# Reading a nanobody interface with acyl carrier protein

An aspartate projects from a helix of the target, bacterial acyl carrier protein, at one end of a site where acidic, polar and nonpolar side chains lie close together. Every structure and binding change described here is computed, and none is measured.

Target sequence: MTEYLEKIRNLISDKCGIDKSEITPNSFFEDDLNIGEIELLEILEDLEETFKVDLMAEKENIESVSDLLTVLADKLE

Starting nanobody: QLQLVESGGGLVQAGGSMRLSCAASRNVANFVRGWHRQAPGKQRELVAKITRRSTDYADSVKGRFTISRDNTKNTVYLQMNSLKVEDTAVYYCAASRPFVDDYYWGQGTQVTVSS

Modelled complex:
């Protein structure tokens, strides 16, 4: 489990009003969390500011929390 | 919910080459993907693995087999060169998501290497 998961859970919960317990690496943004493309892009923008990385280039490959964790971990190491 | 479909297996003579393909039903760019094989009377073993950053091979195939991918087609490949009779097995495509404890398997494709 990466150190980034808790920051991601807090951000998504605060922005989208979703209970943190529902936000797991297994969760798909649209299917499981009802997070659409517009909300996802806003989440990615906030994470880019927080972590100072480019996530927008990978937006087509980010469908789940696991995808986001994988891309973020790769960019930070 | 992910489906993996292997293709490309068959009969080949020792010293020959063969290429396996595995197409996924959804985006797998961030998945750990690989090929396993199971010879008659043996346990299933990892042959090759590919991630976003790396590839890895079983010692028995290193230098002869190459794993590669085309993420625009959600497909992973296994190029098998200098085939030996002991490479005869059912080859399975596998995929898993990082940070998630699940595994997806294809149906398997038979590779038979004759002397």
């Amino acid at each position: 489990m990466t150190e980034y998961l808790e920051k991601i859970r807090n951000l998504i919960s605060d922005k989208c009003g979703i209970d943190k317990s529902e936000i797991t690496p297994n969760s798909f943004f649209e299917d499981d969390l009802n997070i659409g493309e517009i909300e996802l892009l806003e989440i990615l923008e906030d994470l880019e500011e927080t972590f100072k990385v480019d996530l927008m280039a990978e937006k087509e490959n980010i469908e789940s929390v696991s995808d986001l964790l994988t891309v973020l971990a790769d960019k930070l190491e | 919910q992910l489906q993996l479909v292997e293709s490309g297996g068959g009969l080949v003579q020792a010293g020959g080459s063969m290429r396996l393909s595995c197409a996924a039903s959804r985006n797998v760019a961030n998945f750990v993907r690989g090929w396993h094989r199971q010879a008659p009377g043996k346990q299933r073993e990892l042959v090759a693995k590919i991630t976003r950053r790396s590839t890895d091979y079983a010692d028995s195939v290193k230098g002869r087999f190459t794993i590669s991918r085309d993420n625009t087609k959600n497909t992973v490949y296994l190029q098998m060169n200098s085939l030996k009779v002991e490479d005869t097995a059912v080859y399975y495509c596998a995929a898993s998501r990082p940070f998630v404890d699940d595994y997806y398997w294809g149906q398997g494709t038979q590779v038979t290497v004759s002397s």

Numbering runs sequentially along each chain and follows no antibody scheme, and that aspartate is target D74. Every replacement is made in the nanobody, and each candidate is built from and compared with the working design, the best one so far.

## 1. R97L

Q: True or false: R97L weakens predicted binding to the target.

A: True, and by a wide margin, so R97 stays. This CDR3 arginine hydrogen-bonds to target N26, including its backbone, and rests against target N26 and F28. With leucine, the nanobody cannot be placed reliably, perhaps because the side chain has no polar tip.

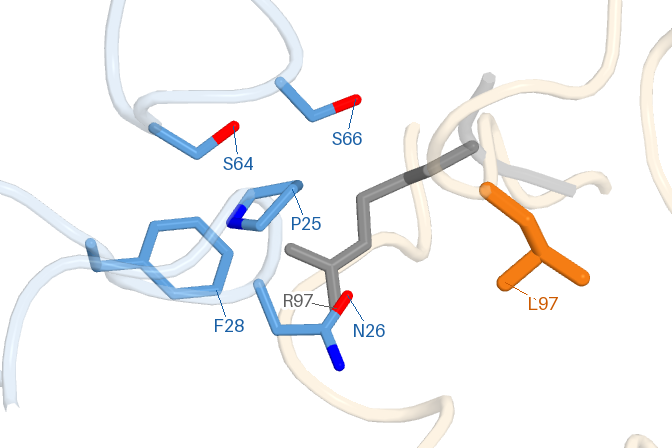
R97L is shown near target N26, F28 and S66, with the old side chain gray, the new one orange and target residues blue. In every panel, a dashed line is a polar contact in that particular model; the description keeps to bonds found in a majority of the models.

## 2. R52K

Q: In which direction, if any, does R52K move predicted binding?

A: Downward, so it is set aside. In CDR2, R52 forms salt bridges with target E58 and D74 and lies against V71 and D74. Lysine keeps only the D74 bridge, and binder R53 also loses its packing there. Lysine's compact charged tip probably spans these acids less well than arginine's broad one.

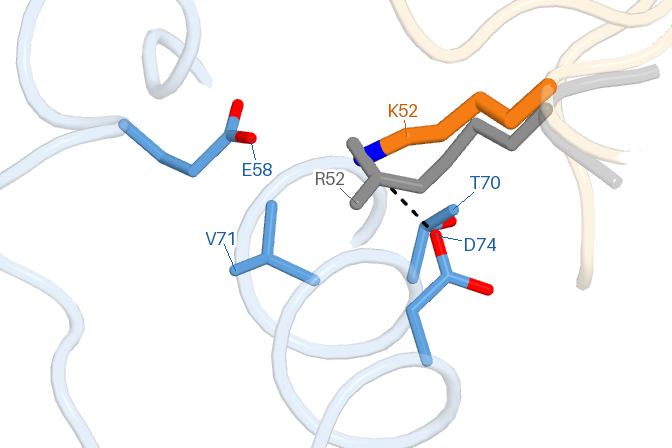
R52K is shown with target E58, V71 and D74.

## 3. N30R

Q: How does N30R affect predicted binding?

A: It erodes it severely, and N30 remains. This CDR1 asparagine hydrogen-bonds to target D67 and the N61 backbone while fitting against D67 and T70. Arginine yields no dependable complex. Its charge might suit the nearby acids, but it is plausibly too long for this spot.

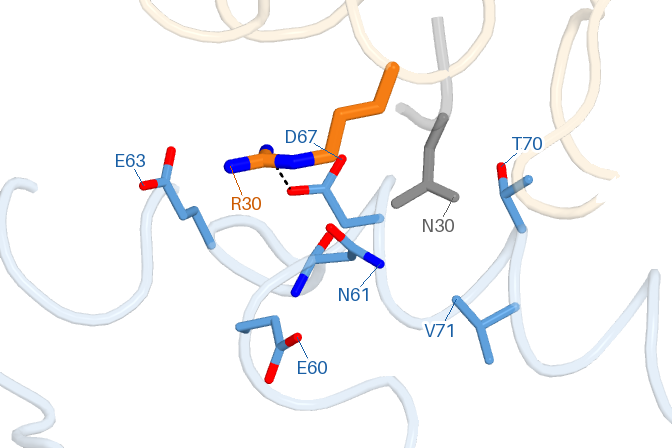
N30R appears beside target N61, D67 and T70.

## 4. N30T+R52H

Q: Does N30T+R52H undermine the working design's predicted binding?

A: Yes, badly, and neither replacement is kept. With no trustworthy pose, the new contacts are unknown. Threonine may miss asparagine's hydrogen bonds to target N61 and D67, while histidine, short and mostly neutral, is ill equipped to bridge target E58 and D74. Their effects cannot be separated.

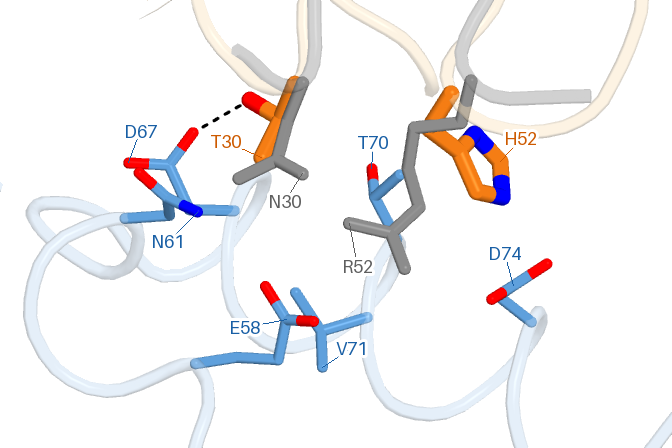
N30T+R52H is shown with target E58, N61, D67 and D74.

## 5. R52L

Q: True or false: R52L makes the nanobody a weaker predicted binder.

A: True, so arginine stays. Leucine lies against target T70 and D74 but cannot form arginine's salt bridges with E58 and D74. Nonpolar contact apparently does not repay the lost charge pairing.

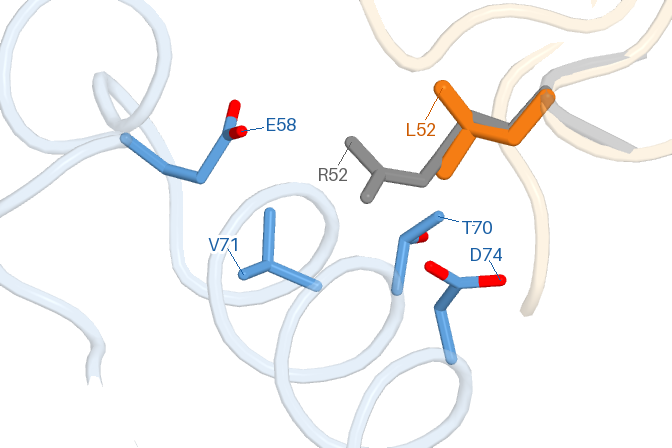
R52L is drawn with target E58, T70 and D74.

## 6. N30P+V100I

Q: Which way, if at all, does predicted binding shift with N30P+V100I?

A: Steeply downward, and the pair is dropped. The binding geometry becomes uncertain. Proline constrains the CDR1 backbone and lacks the amide with which N30 meets target N61 and D67. Isoleucine enlarges the CDR3 side chain beside target P25 and N26. Either replacement, or both, could be responsible.

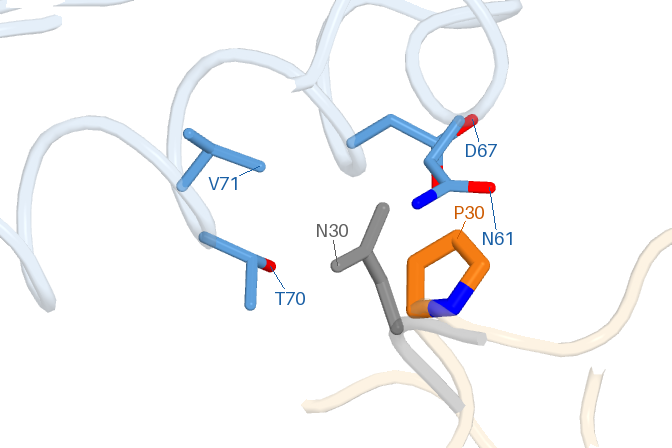
N30P, laid onto the earlier design's pose, is shown with target N61, D67 and T70.

## 7. R52L+R97P

Q: Briefly, what does R52L+R97P do to modelled binding?

A: It erodes it heavily, so both arginines stay. No reliable arrangement emerges. Leucine cannot pair with target E58 and D74, and proline cannot donate R97's hydrogen bonds to target N26. R52L alone costs less, which suggests that R97P adds to the damage.

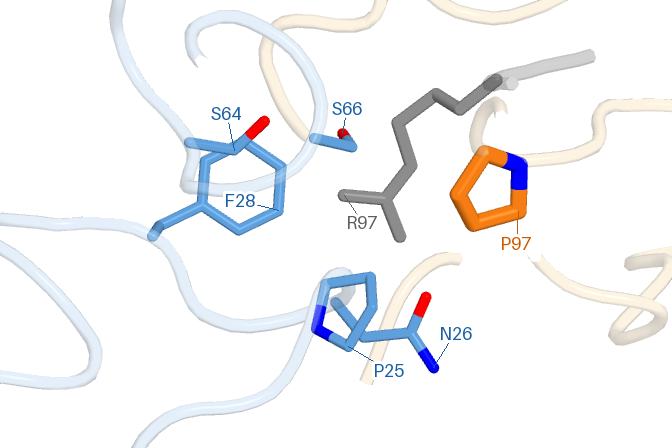
R97P appears with target N26, F28 and S66.

## 8. V100Q

Q: Does V100Q undermine the working design's computed hold on the target?

A: Yes, greatly, and V100 is retained. Valine nestles against target P25 and N26, whereas the glutamine candidate has no well-defined placement. A longer, polar side chain may sit poorly against the target's proline ring.

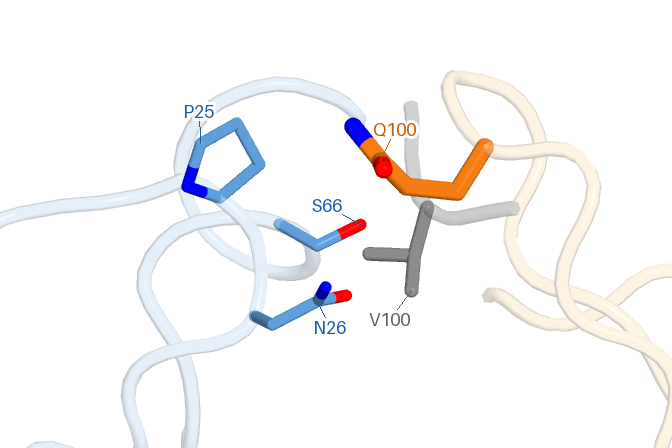
V100Q is shown beside target P25, N26 and S66.

## 9. R26D

Q: True or false: R26D lowers predicted affinity.

A: True, it falls a long way, and R26 stays. This CDR1 arginine leans on target F28 and forms a salt bridge with target E63. Aspartate leaves the pose unresolved. It probably offers the ring too little surface and repels the glutamate.

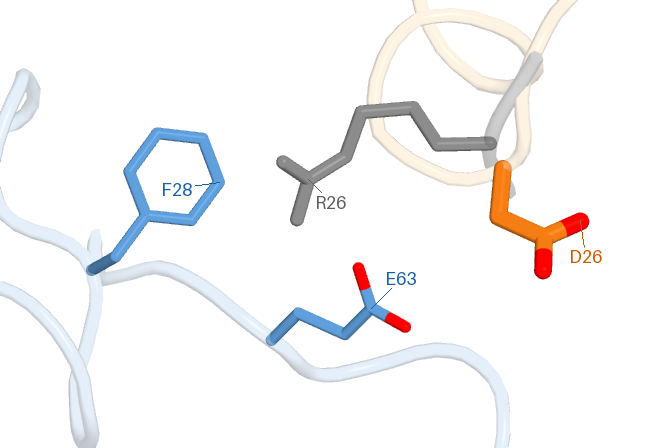
R26D, laid onto the earlier design's pose, is shown with target F28 and E63.

## 10. R97T

Q: For R97T, what is the direction of any predicted change in binding?

A: Sharply downward, so it is discarded. The complex cannot be modelled with confidence. Threonine is polar, but it is short and branched, and it may fail to reach target N26, arginine's hydrogen-bond partner, or any substitute.

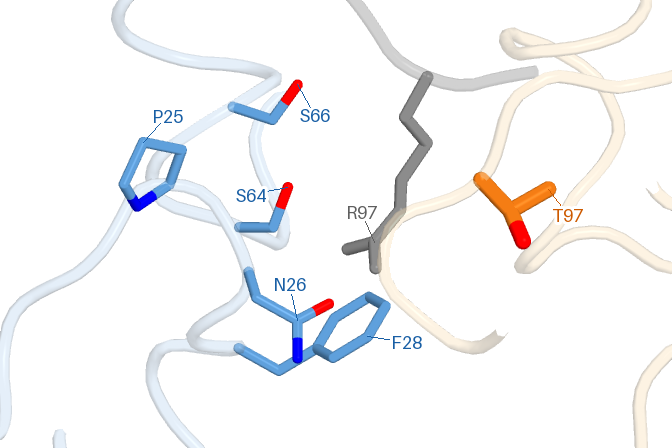
R97T, laid onto the earlier design's pose, is drawn near target N26, F28 and S64.

## 11. F31W+F99Y

Q: In short, how does F31W+F99Y affect predicted binding?

A: It boosts it, and both replacements enter the working design. In CDR1, F31 has no lasting target contact, while W31 grazes target D67. In CDR3, F99 lies against target T2, P25, L69 and T70, and Y99 keeps P25 and L69, so an aromatic ring still covers these nonpolar residues. The contacts do not explain the gain, and neither replacement can claim it alone.

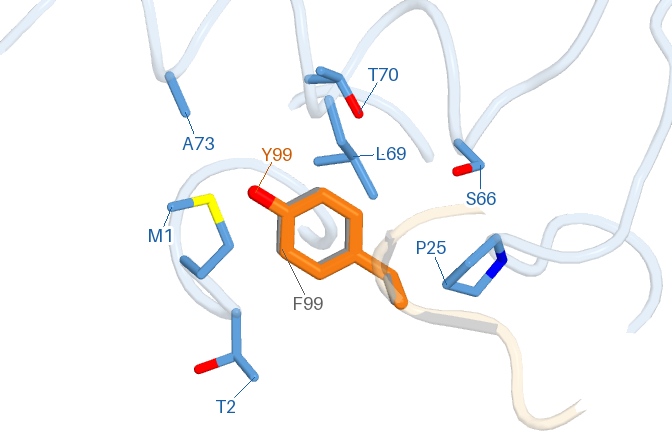
F99Y is shown among target T2, P25, L69 and T70.

## 12. R26K+Y99S

Q: Does R26K+Y99S undercut the working design's expected binding?

A: Yes, severely, and neither is adopted. No convincing pose results. Binder R26 meets target F28 and now bridges target D31 as well as E63, and lysine keeps its charge but not its flat tip. Serine removes the ring covering target P25 and L69. Either loss could matter.

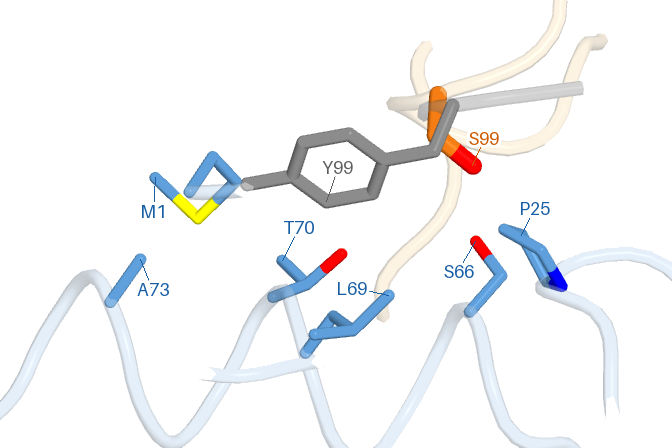
Y99S, laid onto the earlier design's pose, appears with target P25, L69 and T70.

## 13. R52K

Q: True or false: with W31 and Y99 present, R52K weakens predicted binding.

A: True, and R52 stays. Arginine bridges target E58 and D74, whereas lysine this time bridges E58 and merely rests against D74. Binder V100 also loses contact with target N26. Again, lysine seems unable to serve both acids at once.

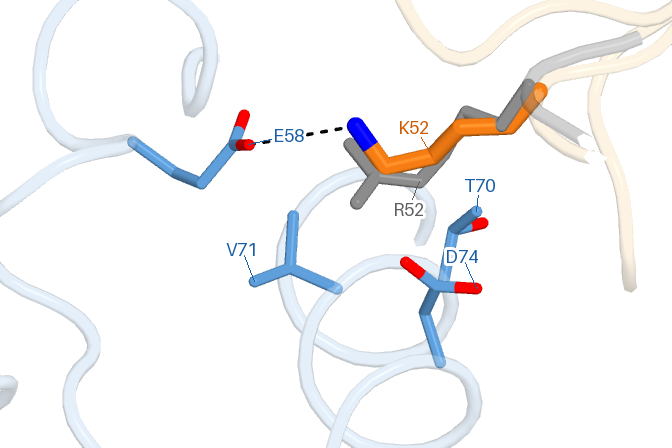
R52K is drawn beside target E58, T70 and D74.

## 14. V100N

Q: In which direction, if any, does V100N shift computed binding?

A: Downward, so valine remains. Asparagine preserves the contacts with target P25 and N26 and adds a hydrogen bond to the N26 backbone. However, binder R26 loses its bridge to target D31, and binder R97 its contact with target S66. These losses, or the cost of stripping water from an amide, may outweigh the new bond.

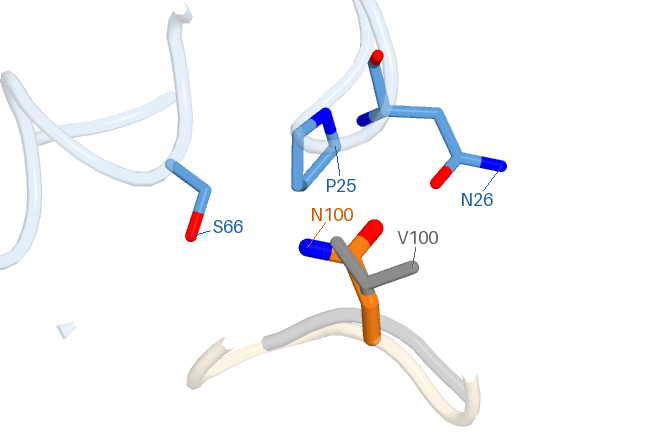
V100N appears with target P25, N26 and S66.

## 15. R52Y

Q: What does R52Y do to predicted binding?

A: It erodes it greatly and is not kept. Tyrosine lies against target T70 and D74, giving up the salt bridges to E58 and D74, and binder R97 loses touch with target S66. The drop exceeds leucine's earlier one, possibly because a bulky ring compounds the loss of charge.

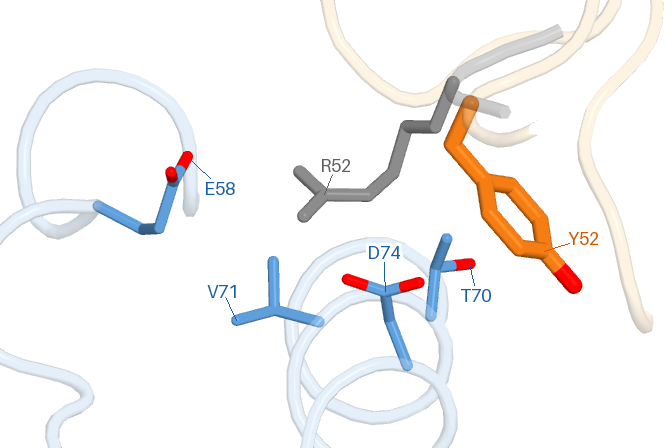
R52Y is shown with target E58, T70 and D74.

## 16. R97Q

Q: Does R97Q undermine the working design's predicted binding?

A: No, it builds on it, and Q97 is carried forward. Glutamine gives up arginine's contacts with target N26 and F28, stays against S66 and hydrogen-bonds to target S64. Positive charge is therefore dispensable here. Given the leucine and threonine results, the likely requirement is a polar tip with enough reach.

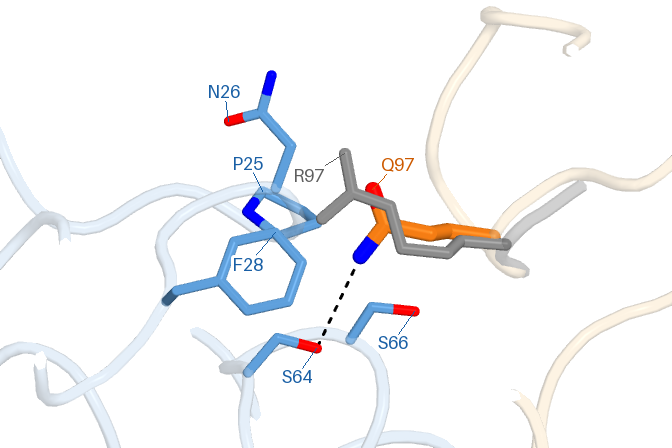
R97Q is drawn with target N26, F28, S64 and S66.

## 17. T51L

Q: True or false: T51L makes the nanobody a weaker predicted binder.

A: False, predicted binding strengthens, and L51 joins the working design. In CDR2, T51 has no persistent target contact, while leucine just brushes target T70. Meanwhile binder R26 loses its bridge to target D31, and binder N30 its hydrogen bond to target D67. Extra nonpolar surface may help, but the contacts do not account for the gain.

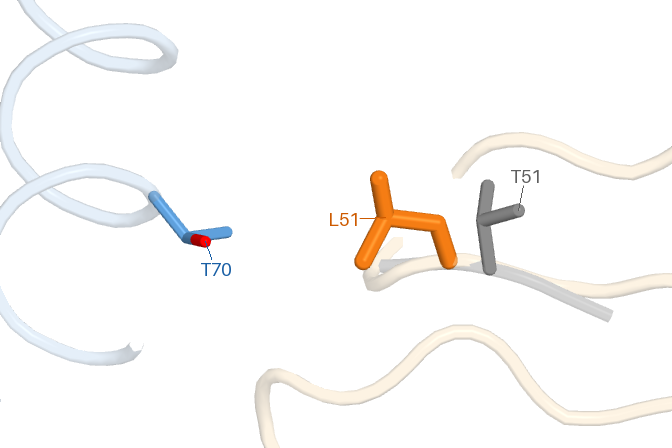
T51L is shown near target T70.

## 18. V32D

Q: Which way, if at all, does V32D move modelled binding?

A: Downward, so V32 stays. Neither side chain at this CDR1 position steadily touches the target. Binder R53 gains packing against target D74, while binder P98 loses it against target T70. The effect is probably indirect, with the new charge disturbing how the loops sit.

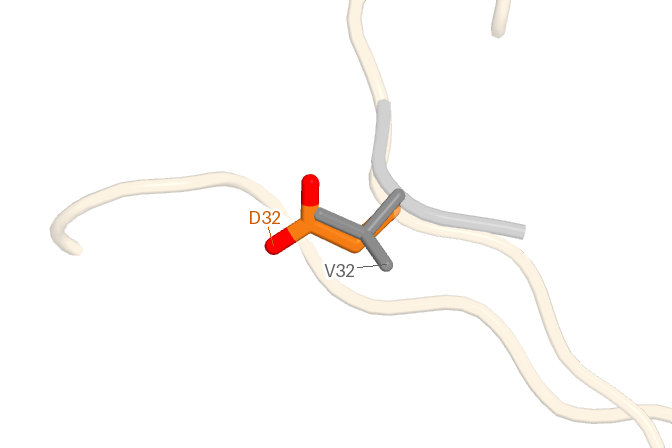
V32D is shown with no target residue close enough to be drawn.

## 19. D102E

Q: Briefly, how does D102E affect predicted binding?

A: It leaves it about as it is, and the working design keeps D102. Neither acid at this CDR3 position makes lasting contact with the target, so a longer side chain of the same charge presumably matters little.

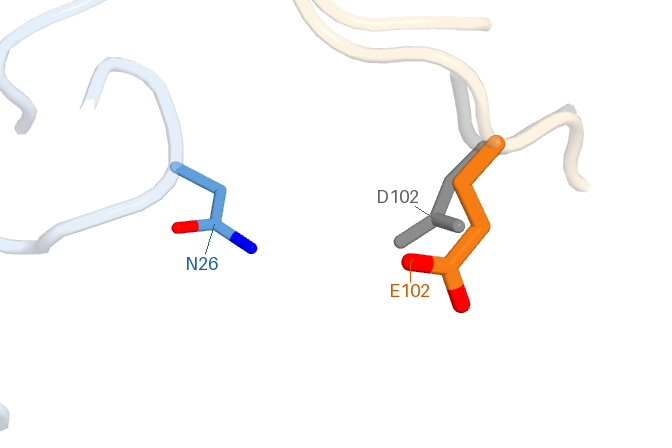
D102E is shown with target N26.

## What this target wants

The best design carries F31W+T51L+R97Q+F99Y. It is predicted to bind far better than the starting nanobody, and its interface is modelled with confidence.

Final nanobody: QLQLVESGGGLVQAGGSMRLSCAASRNVANWVRGWHRQAPGKQRELVAKILRRSTDYADSVKGRFTISRDNTKNTVYLQMNSLKVEDTAVYYCAASQPYVDDYYWGQGTQVTVSS

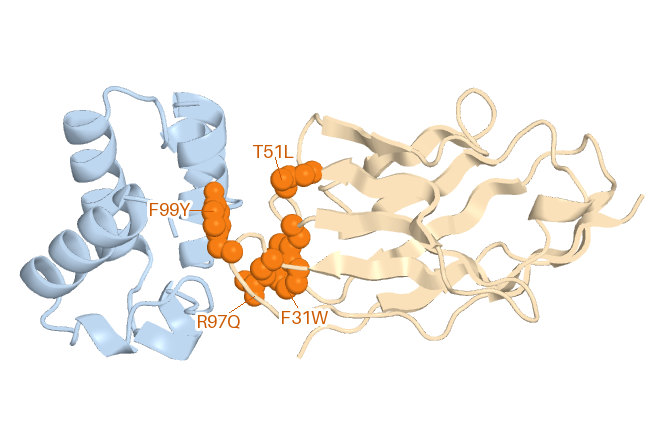
The final complex shows the target in pale blue and the binder in pale orange, with side chains that differ from the start as orange spheres.

The predictions favor arginines facing the target's acids: binder R52 between target E58 and D74, and binder R26 against target E63 and F28. They favor a small amide at binder position 30, bonded to the target N61 backbone, and a longer one at 97, reaching target S64. Around target P25 they favor a compact valine at 100 and an aromatic ring at 99, which also covers target L69, although Y99's benefit is seen only together with W31. Leucine is preferred to threonine at 51, on the edge of the interface.

Other contacts go untested by replacement. Binder N27 and A29 meet the target loop around N61, binder R53 pairs with target D74, and the backbone of binder P98 hydrogen-bonds to target S66.

The predictions disfavor lysine or uncharged side chains at binder position 52, aspartate at 26 or 32, arginine at 30, leucine or threonine at 97, and amides at 100. Even on this acidic target, positive charge appears to help only where the side chain's length and shape also fit.